The starting design was a 92-residue minibinder that lay against the biotin carboxyl carrier protein subunit of a bacterial acetyl-CoA carboxylase. All structures and outcomes described here were computed rather than measured, and real binding may differ.

Target sequence: MRRLRITIGNRSYDVTVEDLTERDPYQPVSAPHHVAPPPGPAPTAPTSAQAAPHPPAAAGAVTSPMAGVIKSVLVKPSDQVKQGEPLVVLEAMKMENHIAAHVAGTVKTIHVKDGDSVREGHVLLELE

Starting binder sequence: SPTKLVRVTANVEDDDTGEVYTETVEVEVEVDEGVSSESREIMAILLATNMMQARDRRKRGIKEPRLYRITITKPDGRVLPFINRVAPAPNQ

The predicted pose of the binder on its target:
């Protein structure tokens, strides 16, 4: 894993890059077996780490992290998706970025189609 | 569409090698109507990160596509997750 502190102008961003392909060829995603330690989840205070198992509508809404053009929508309404599964291909700066599901769920509503222009924070689709 | 050259400087900590270093790259980002300067910065960060990862793969002799989780934490603390395959460098 690589950690980058990136500076552009007077702004600073923290970036982490995790290689999902070779870290564990048996389990390529670092998904824990029961997603939480066996005793830990019950007494844990709420954190910004998104530990909630049934997140609010904002946690089910998949938003664009940047301005760009929708190249492809990879899923259809009622499709079931896993956490980390690519949902939408966003073209920005001649680069294809796969916007992934942040939670497992079923695709409820898709708000965009191929060729749509989107801005940062634009809702692309909803999971339930 | 017009483009703007953005210089990206990264202080890198590599957990696999234990190296700490600084790398600077320049990337071209498109300047479109309705694109905020913050959105251009995010685009520049993704482009630069992909270039740095492609250089690292070449140094290590990795030829297969790799799947990366790229997480950007903005100055306000908001976290932007991406899943990205590192493409070959342009005009390799």
């Amino acid at each position: 894993m690589r950690r980058l502190r990136i500076t552009i102008g007077n702004r600073s961003y923290d970036v982490t890059v995790e290689d999902l392909t070779e870290r564990d060829p048996y389990q390529p995603v670092s998904a824990p077996h029961h997603v939480a330690p066996p005793p830990g989840p019950a007494p844990t205070a709420p954190t910004s780490a998104q530990a909630a198992p049934h997140p609010p509508a904002a946690a089910g809404a998949v938003t664009s992290p940047m301005a760009g053009v929708i190249k492809s929508v990879l899923v259809k309404p009622s499709d079931q998706v896993k956490q980390g599964e690519p949902l939408v291909v966003l073209e920005a700066m001649k680069m294809e970025n796969h916007i992934a599901a942040h939670v497992a769920g079923t695709v409820k509503t898709i708000h965009v189609k191929d060729g749509d222009s989107v801005r940062e924070g634009h809702v692309l689709l909803e999971l339930e | 569409s017009p483009t703007k050259l953005v210089r990206v400087t990264a202080n890198v900590e590599d957990d696999d090698t234990g190296e700490v270093y600084t790398e600077t790259v320049e990337v071209e980002v498109e300047v479109d109507e309705g694109v905020s300067s913050e959105s251009r910065e995010i685009m520049a960060i993704l482009l630069a990160t992909n270039m740095m990862q492609a250089r690292d793969r070449r140094k290590r002799g990795i030829k297969e596509p790799r799947l990366y989780r790229i997480t950007i934490t903005k100055p306000d603390g908001r976290v932007l997750p991406f899943i990205n395959r590192v493409a070959p460098a342009p005009n390799q």

The binder's first and third strands paired, backbone to backbone, with strands near the target's N terminus. Its helix rested against target I6, I8, Y13 and V17 and the methionines M66, M93 and M95, while its fourth strand reached target P65, N97 and I99. Each candidate was made by replacing binder residues in the running best, initially this design.

The first candidate carried P to I at position 81, where the fourth-strand proline had no lasting contact with the target. The replacement was predicted to favor complex formation strongly and was carried forward. Isoleucine packed against target G84 and A100 and formed a backbone hydrogen bond with A100. Proline lacks an amide hydrogen, so the gain probably reflected better strand pairing as well as added packing.

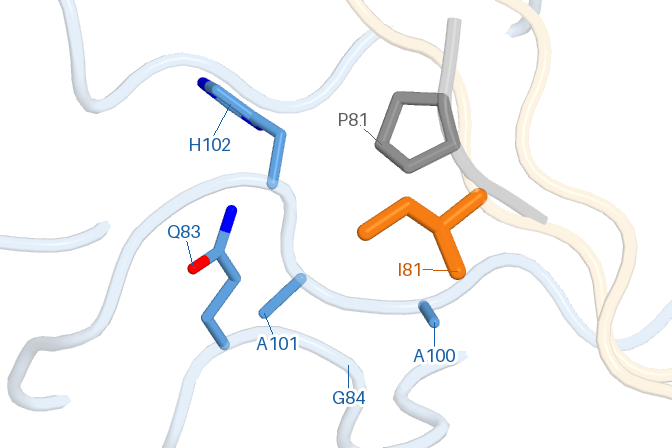
P to I at position 81 near target G84 and A100, with the old side chain gray, the new one orange and target residues blue. These views use one predicted model apiece and draw its polar contacts as dashes; the text counts only contacts that most of the models share.

Next came Q to K at position 53, a helix site resting on target V17. In the model, this mutant looked like a step backward, and it was set aside. Lysine still touched V17, but a positive charge may have been unwelcome beside that hydrophobic residue and the nearby target R2.

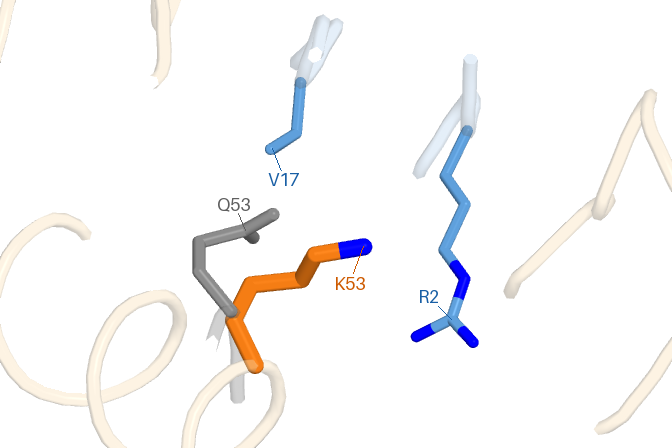
Q to K at position 53, with target R2 and V17.

Two loop replacements followed, D to L at position 15 and P to Y at position 75. The aspartate had bonded to the backbone of target M1 and formed a salt bridge with R3, while the proline lay against target R11 and Y13. This variant was predicted to bind far more loosely and was dropped. It could not be placed reliably on the target, so its contacts were unknown. Losing either the salt bridge or the loop's rigidity could have contributed.

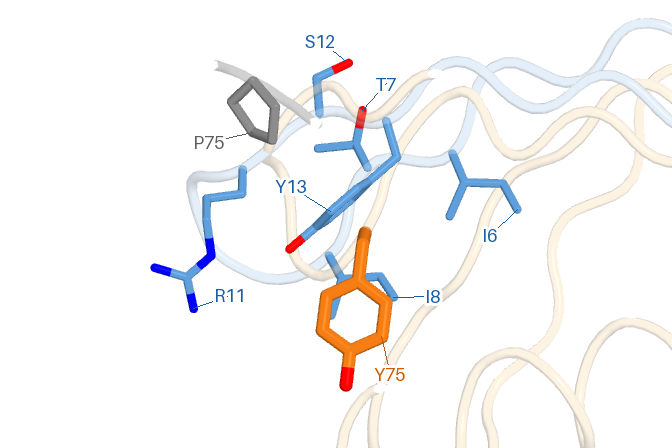
P to Y at position 75 near target R11 and Y13, with the variant laid onto the earlier pose.

V to E at position 12 altered a first-strand residue that touched target R2 and L4. With it applied, predicted binding was roughly maintained, and valine stayed. Glutamate kept both contacts and added a salt bridge to R2, but binder E13 lost its backbone bond to target R3. The new charge pair may have been offset by poorer strand pairing.

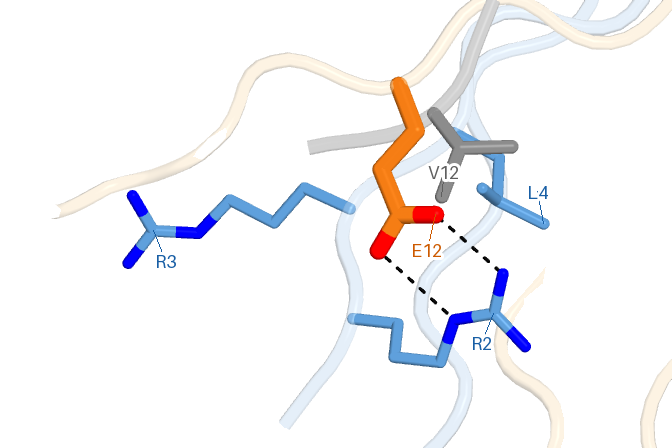
V to E at position 12, with target R2, R3 and L4.

Another candidate combined L to K at position 47 with Y to H at position 68. The leucine had contacted target M93 and M95, and the tyrosine target V17 and D19. Binding was expected to decrease relative to the running best, so neither was kept. Histidine retained the tyrosine's partners, whereas lysine lost M95. A charged group plausibly suited the methionines poorly, although the two effects could not be separated.

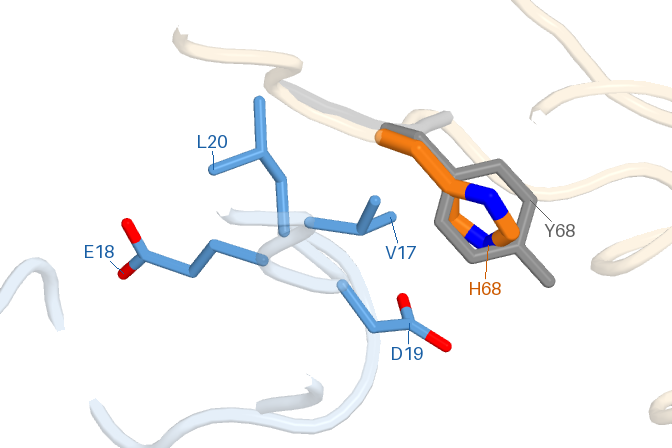
Y to H at position 68, with target V17 through L20.

M to Y at position 43 changed a helix residue nestled against target M66 and M93. The computed result was much worse, and methionine was retained. Tyrosine hydrogen-bonded to the backbone of M93 and touched M93 and M95, but no longer M66. These contacts did not readily explain so large a loss; perhaps a rigid ring fitted less well than a flexible chain.

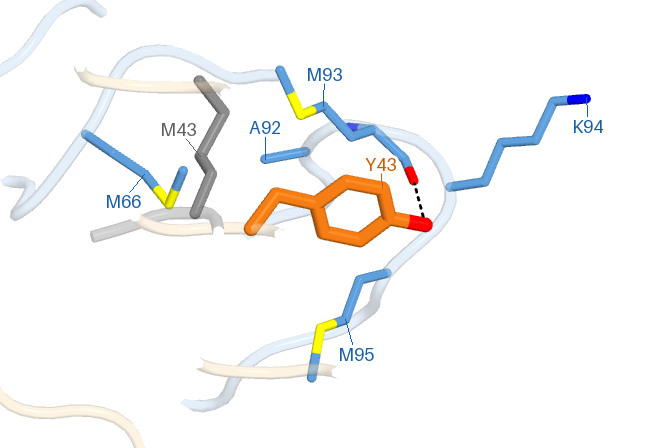
M to Y at position 43, with target M66, M93 and M95.

L to V at position 46 was then paired with Q to W at position 53, at helix sites touching target M93 and V17, respectively. The pair was predicted to disfavor complex formation strongly and was discarded. Tryptophan spread across target R2, L4 and V17, while valine only grazed target M95 and N97. Valine's shorter reach and lower helix propensity were possible causes, as was tryptophan's bulk.

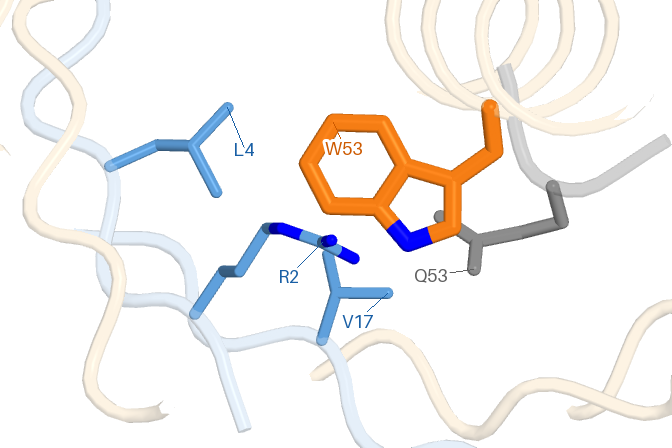
Q to W at position 53, with target R2, L4 and V17.

The next candidate joined V to I at position 12 with E to R at position 41. The valine had touched target R2 and L4. The glutamate had packed against target I8 and Y13, hydrogen-bonded to Y13 and formed a salt bridge with R11. The modelled mutant looked like a setback and was not kept. Isoleucine touched only L4, and arginine preserved the packing and hydrogen bond but brought positive charge beside R11. Exchanging attraction for repulsion probably contributed.

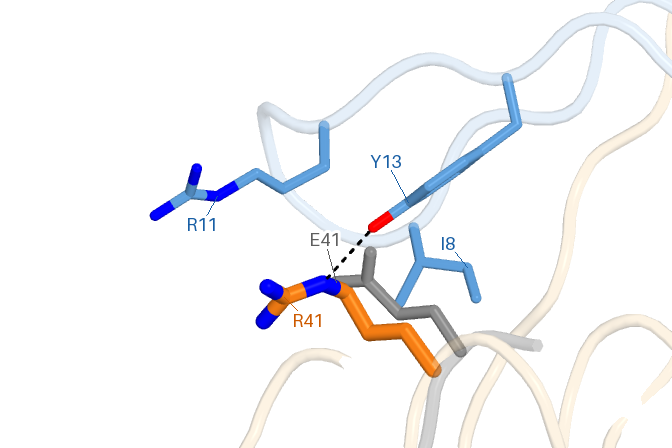
E to R at position 41, with target I8, R11 and Y13.

D to K at position 14 came with L to A at position 46, where the original residues met target R2 and M93, respectively. The resulting binder was predicted to hold the target much more loosely and was rejected. Lysine found no stable partner, alanine scarcely reached target M93 and M95, and binder E13 and D15 lost their salt bridges to target R3. Both charge matching and hydrophobic packing appeared to suffer.

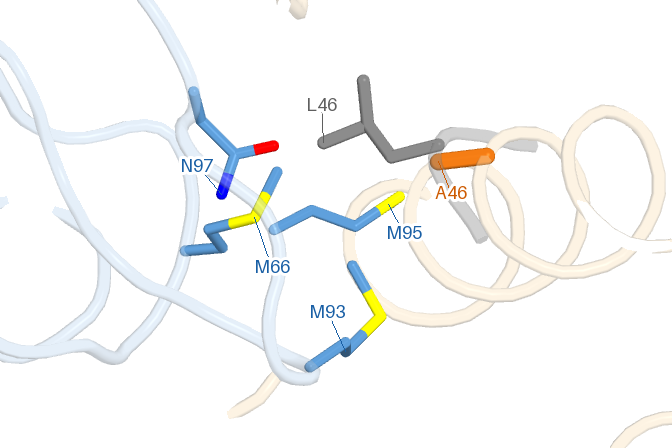
L to A at position 46, with target M66, M93, M95 and N97.

E to Y at position 23 replaced a second-strand residue that formed a salt bridge with target R2. With this change, computed binding was reduced, so glutamate remained. Tyrosine made no persistent target contact, which suggested that the charge pair had been useful even outside the main pairing strands.

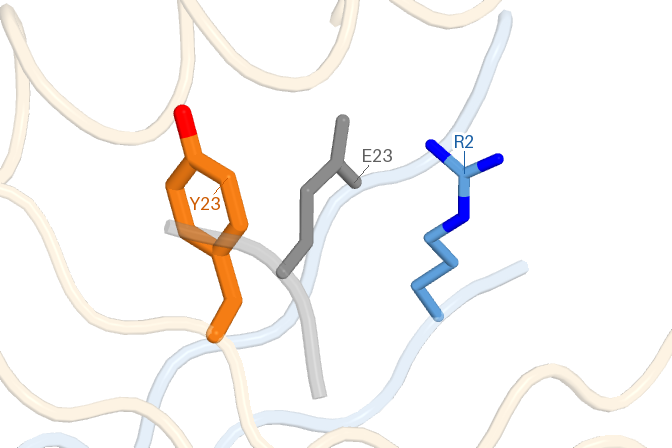
E to Y at position 23, with target R2.

F to M at position 82 exchanged a fourth-strand ring seated against target P65, M66 and I99. Binding was expected to fall far below that of the running best, and the candidate was dropped. Methionine made a backbone hydrogen bond with target A100 but reproduced none of the ring's packing. Hydrophobicity alone seemed insufficient on a patch suited to a broad, flat side chain.

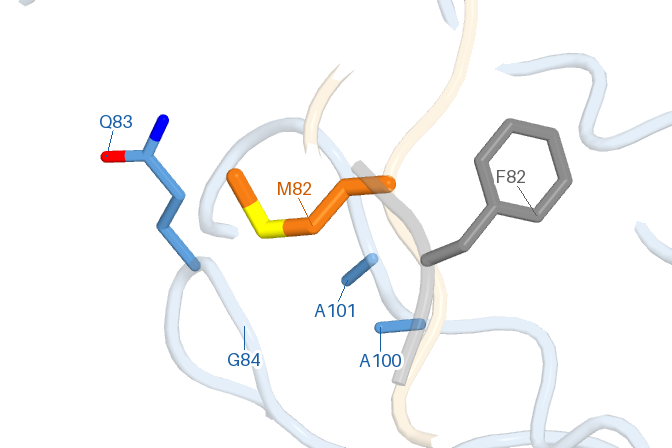
F to M at position 82 near target G84 and A100, with the old binder laid onto the new pose.

On the third strand, R to E at position 69 accompanied K to G at position 74. The arginine had made a backbone bond and a salt bridge with target E18 and touched L20, while the lysine leaned on target Y13. The prediction was far worse, and neither replacement was kept. Glutamate preserved the backbone bond and L20 contact but faced the like charge of E18, and glycine merely brushed target S12 and Y13. Repulsion, lost packing and a more flexible strand could all have mattered.

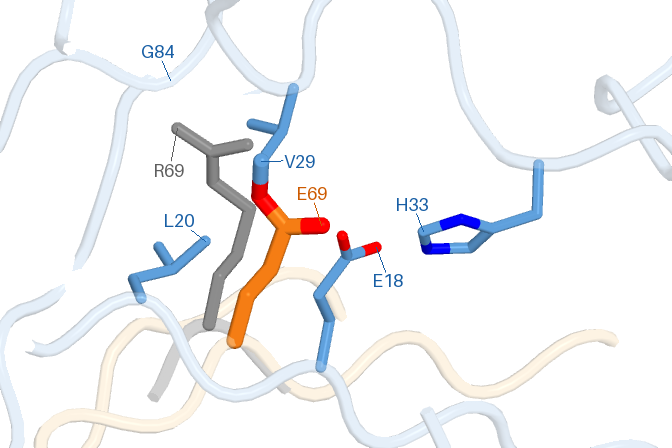
R to E at position 69, with target E18 and L20.

T to H at position 73 concerned a residue on the same strand, bonded through its backbone to target D14. This mutant looked like an improvement in the model and became the running best. Histidine kept the bond and also packed against D14, so the larger side chain probably added useful contact without disturbing the pairing.

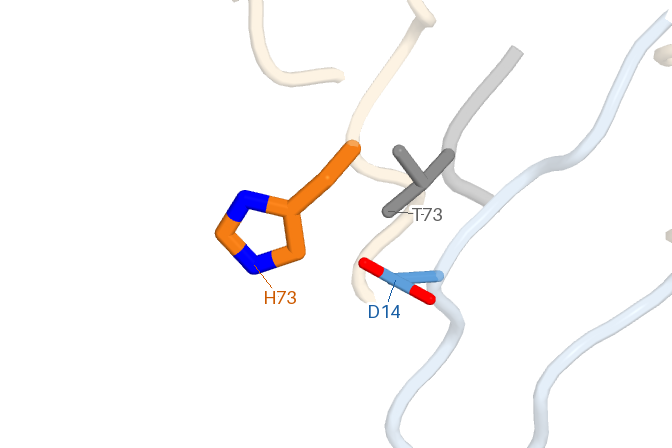
T to H at position 73, with target D14.

R to Y at position 60 was tried with F to R at position 82. The original arginine had sat near the like charge of target R2, and the phenylalanine against target P65, M66 and I99. The variant was predicted to bind far more weakly and was discarded. Neither new residue held a target contact, and the binder shifted its pose. Any relief of repulsion was apparently outweighed, consistent with the earlier cost of removing the ring at position 82.

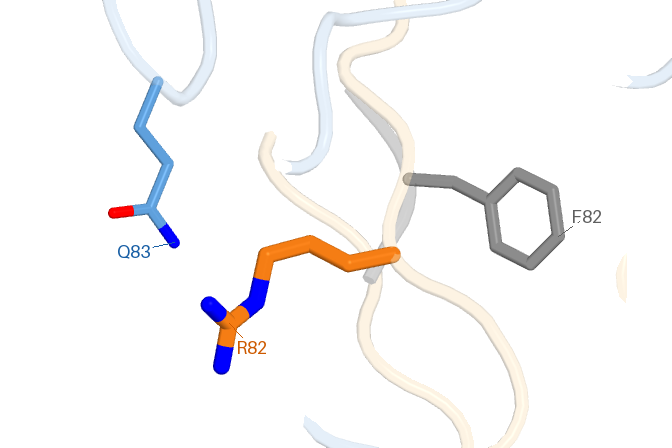
F to R at position 82 near target Q83, with the old binder laid onto the new pose.

E to D at position 41 was combined with N to H at position 84. The glutamate had engaged target I8, R11 and Y13, and the asparagine had hydrogen-bonded to target N97. With both applied, predicted binding was enhanced, and both were carried forward. Aspartate kept the salt bridge and hydrogen bond while also packing against R11. Histidine kept the N97 bond and added packing against target M95 and N97. Either may have helped by fitting more closely while preserving polar partners.

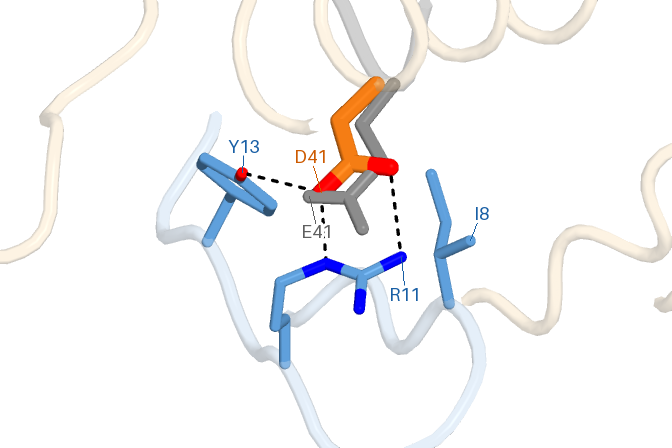
E to D at position 41, with target I8, R11 and Y13.

T to V at position 9 changed a first-strand residue whose backbone paired with target T7. Binding was expected to stay about level with the running best, which kept its threonine. Valine made the same bond, suggesting that the threonine hydroxyl contributed little.

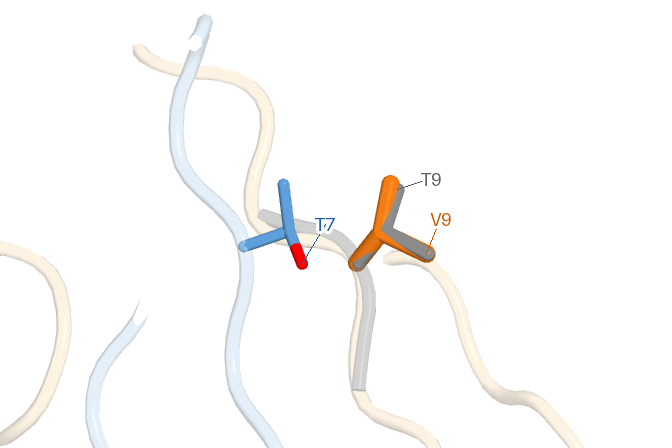
T to V at position 9, with target T7.

D to E at position 56 was tested alongside a reversion, H to T at position 73. The aspartate had packed against target R2 and formed a salt bridge with it, and the histidine had paired with and touched target D14. The computed effect was essentially neutral, so binder D56 and H73 stayed. Glutamate kept the salt bridge and threonine the backbone bond, but each lost its packing. New contacts elsewhere, with target L4 and Y13, may have compensated.

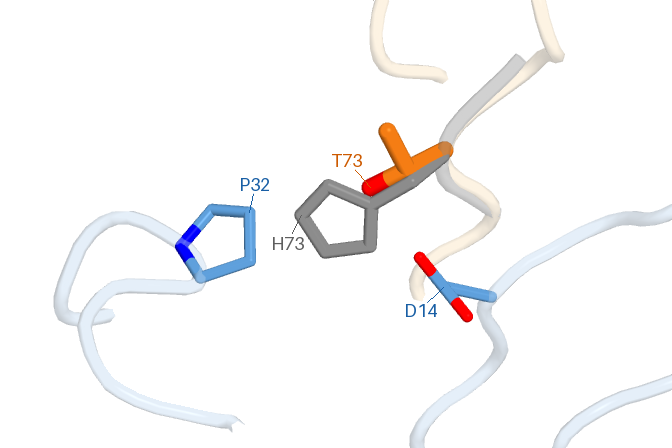
H to T at position 73 near target D14 and P32, with the old binder laid onto the new pose.

In the helix, Q to L at position 53 was paired with R to L at position 57. The glutamine had touched target V17 and hydrogen-bonded to R2, whereas the arginine had no regular target partner. The pair was predicted to favor complex formation and was adopted. Binder L53 lay against target V17, and binder L57 made no lasting target contact. A nonpolar neighbor may have suited V17, or the leucines may have stabilized the helix, but the contacts alone did not explain the gain.

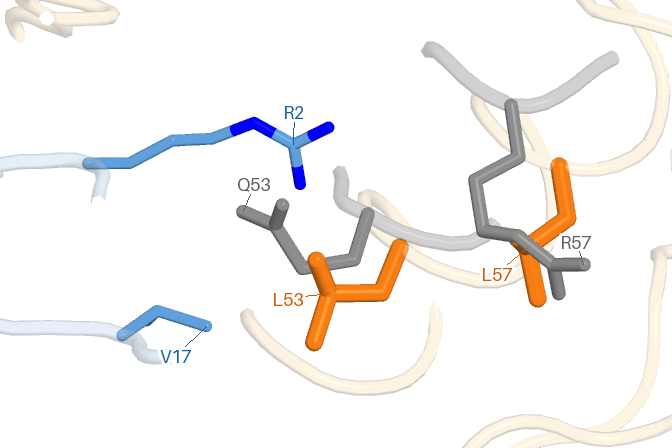
Q to L at position 53 and R to L at position 57, with target R2 and V17.

That candidate was the best overall, predicted to be far better than the start and modelled with a confident interface. It differed from the starting binder in carrying D41, L53, L57, H73, I81 and H84.

Final binder sequence: SPTKLVRVTANVEDDDTGEVYTETVEVEVEVDEGVSSESRDIMAILLATNMMLARDLRKRGIKEPRLYRITIHKPDGRVLIFIHRVAPAPNQ

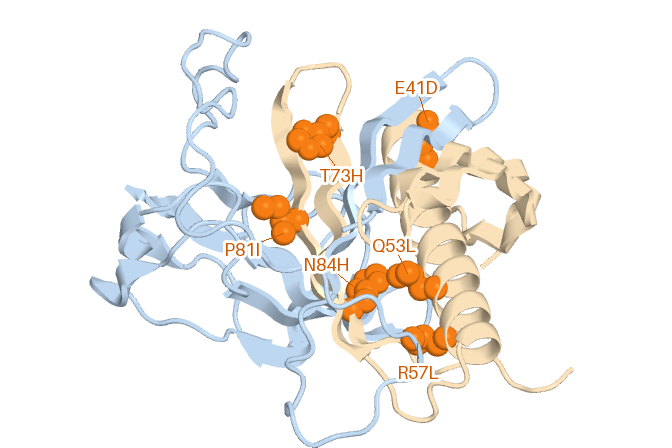
The whole final complex, with the target pale blue, the binder pale orange and side chains that differ from the start as orange spheres.

Against this target, the predictions favored backbone pairing along the binder's first, third and fourth strands. The largest gain came from isoleucine in place of proline at binder position 81, and histidine helped at position 73. Hydrophobic packing was best served by phenylalanine at binder position 82 and by binder M43, L46 and L47 against the target's methionines. Leucine at position 53 and histidine at position 84 were also favored, although these, like positions 46 and 47, were judged only in paired replacements.

The predictions also favored complementary charges: acidic binder residues at positions 14, 15, 23 and 56 facing target R2 and R3, an acid at position 41 facing target R11, and arginine at position 69 facing target E18. Much of that evidence likewise came from pairs. The changes to avoid were reversing those charges, placing lysine against hydrophobic patches, shortening binder L46, putting tyrosine at position 43 and giving up the aromatic ring at position 82.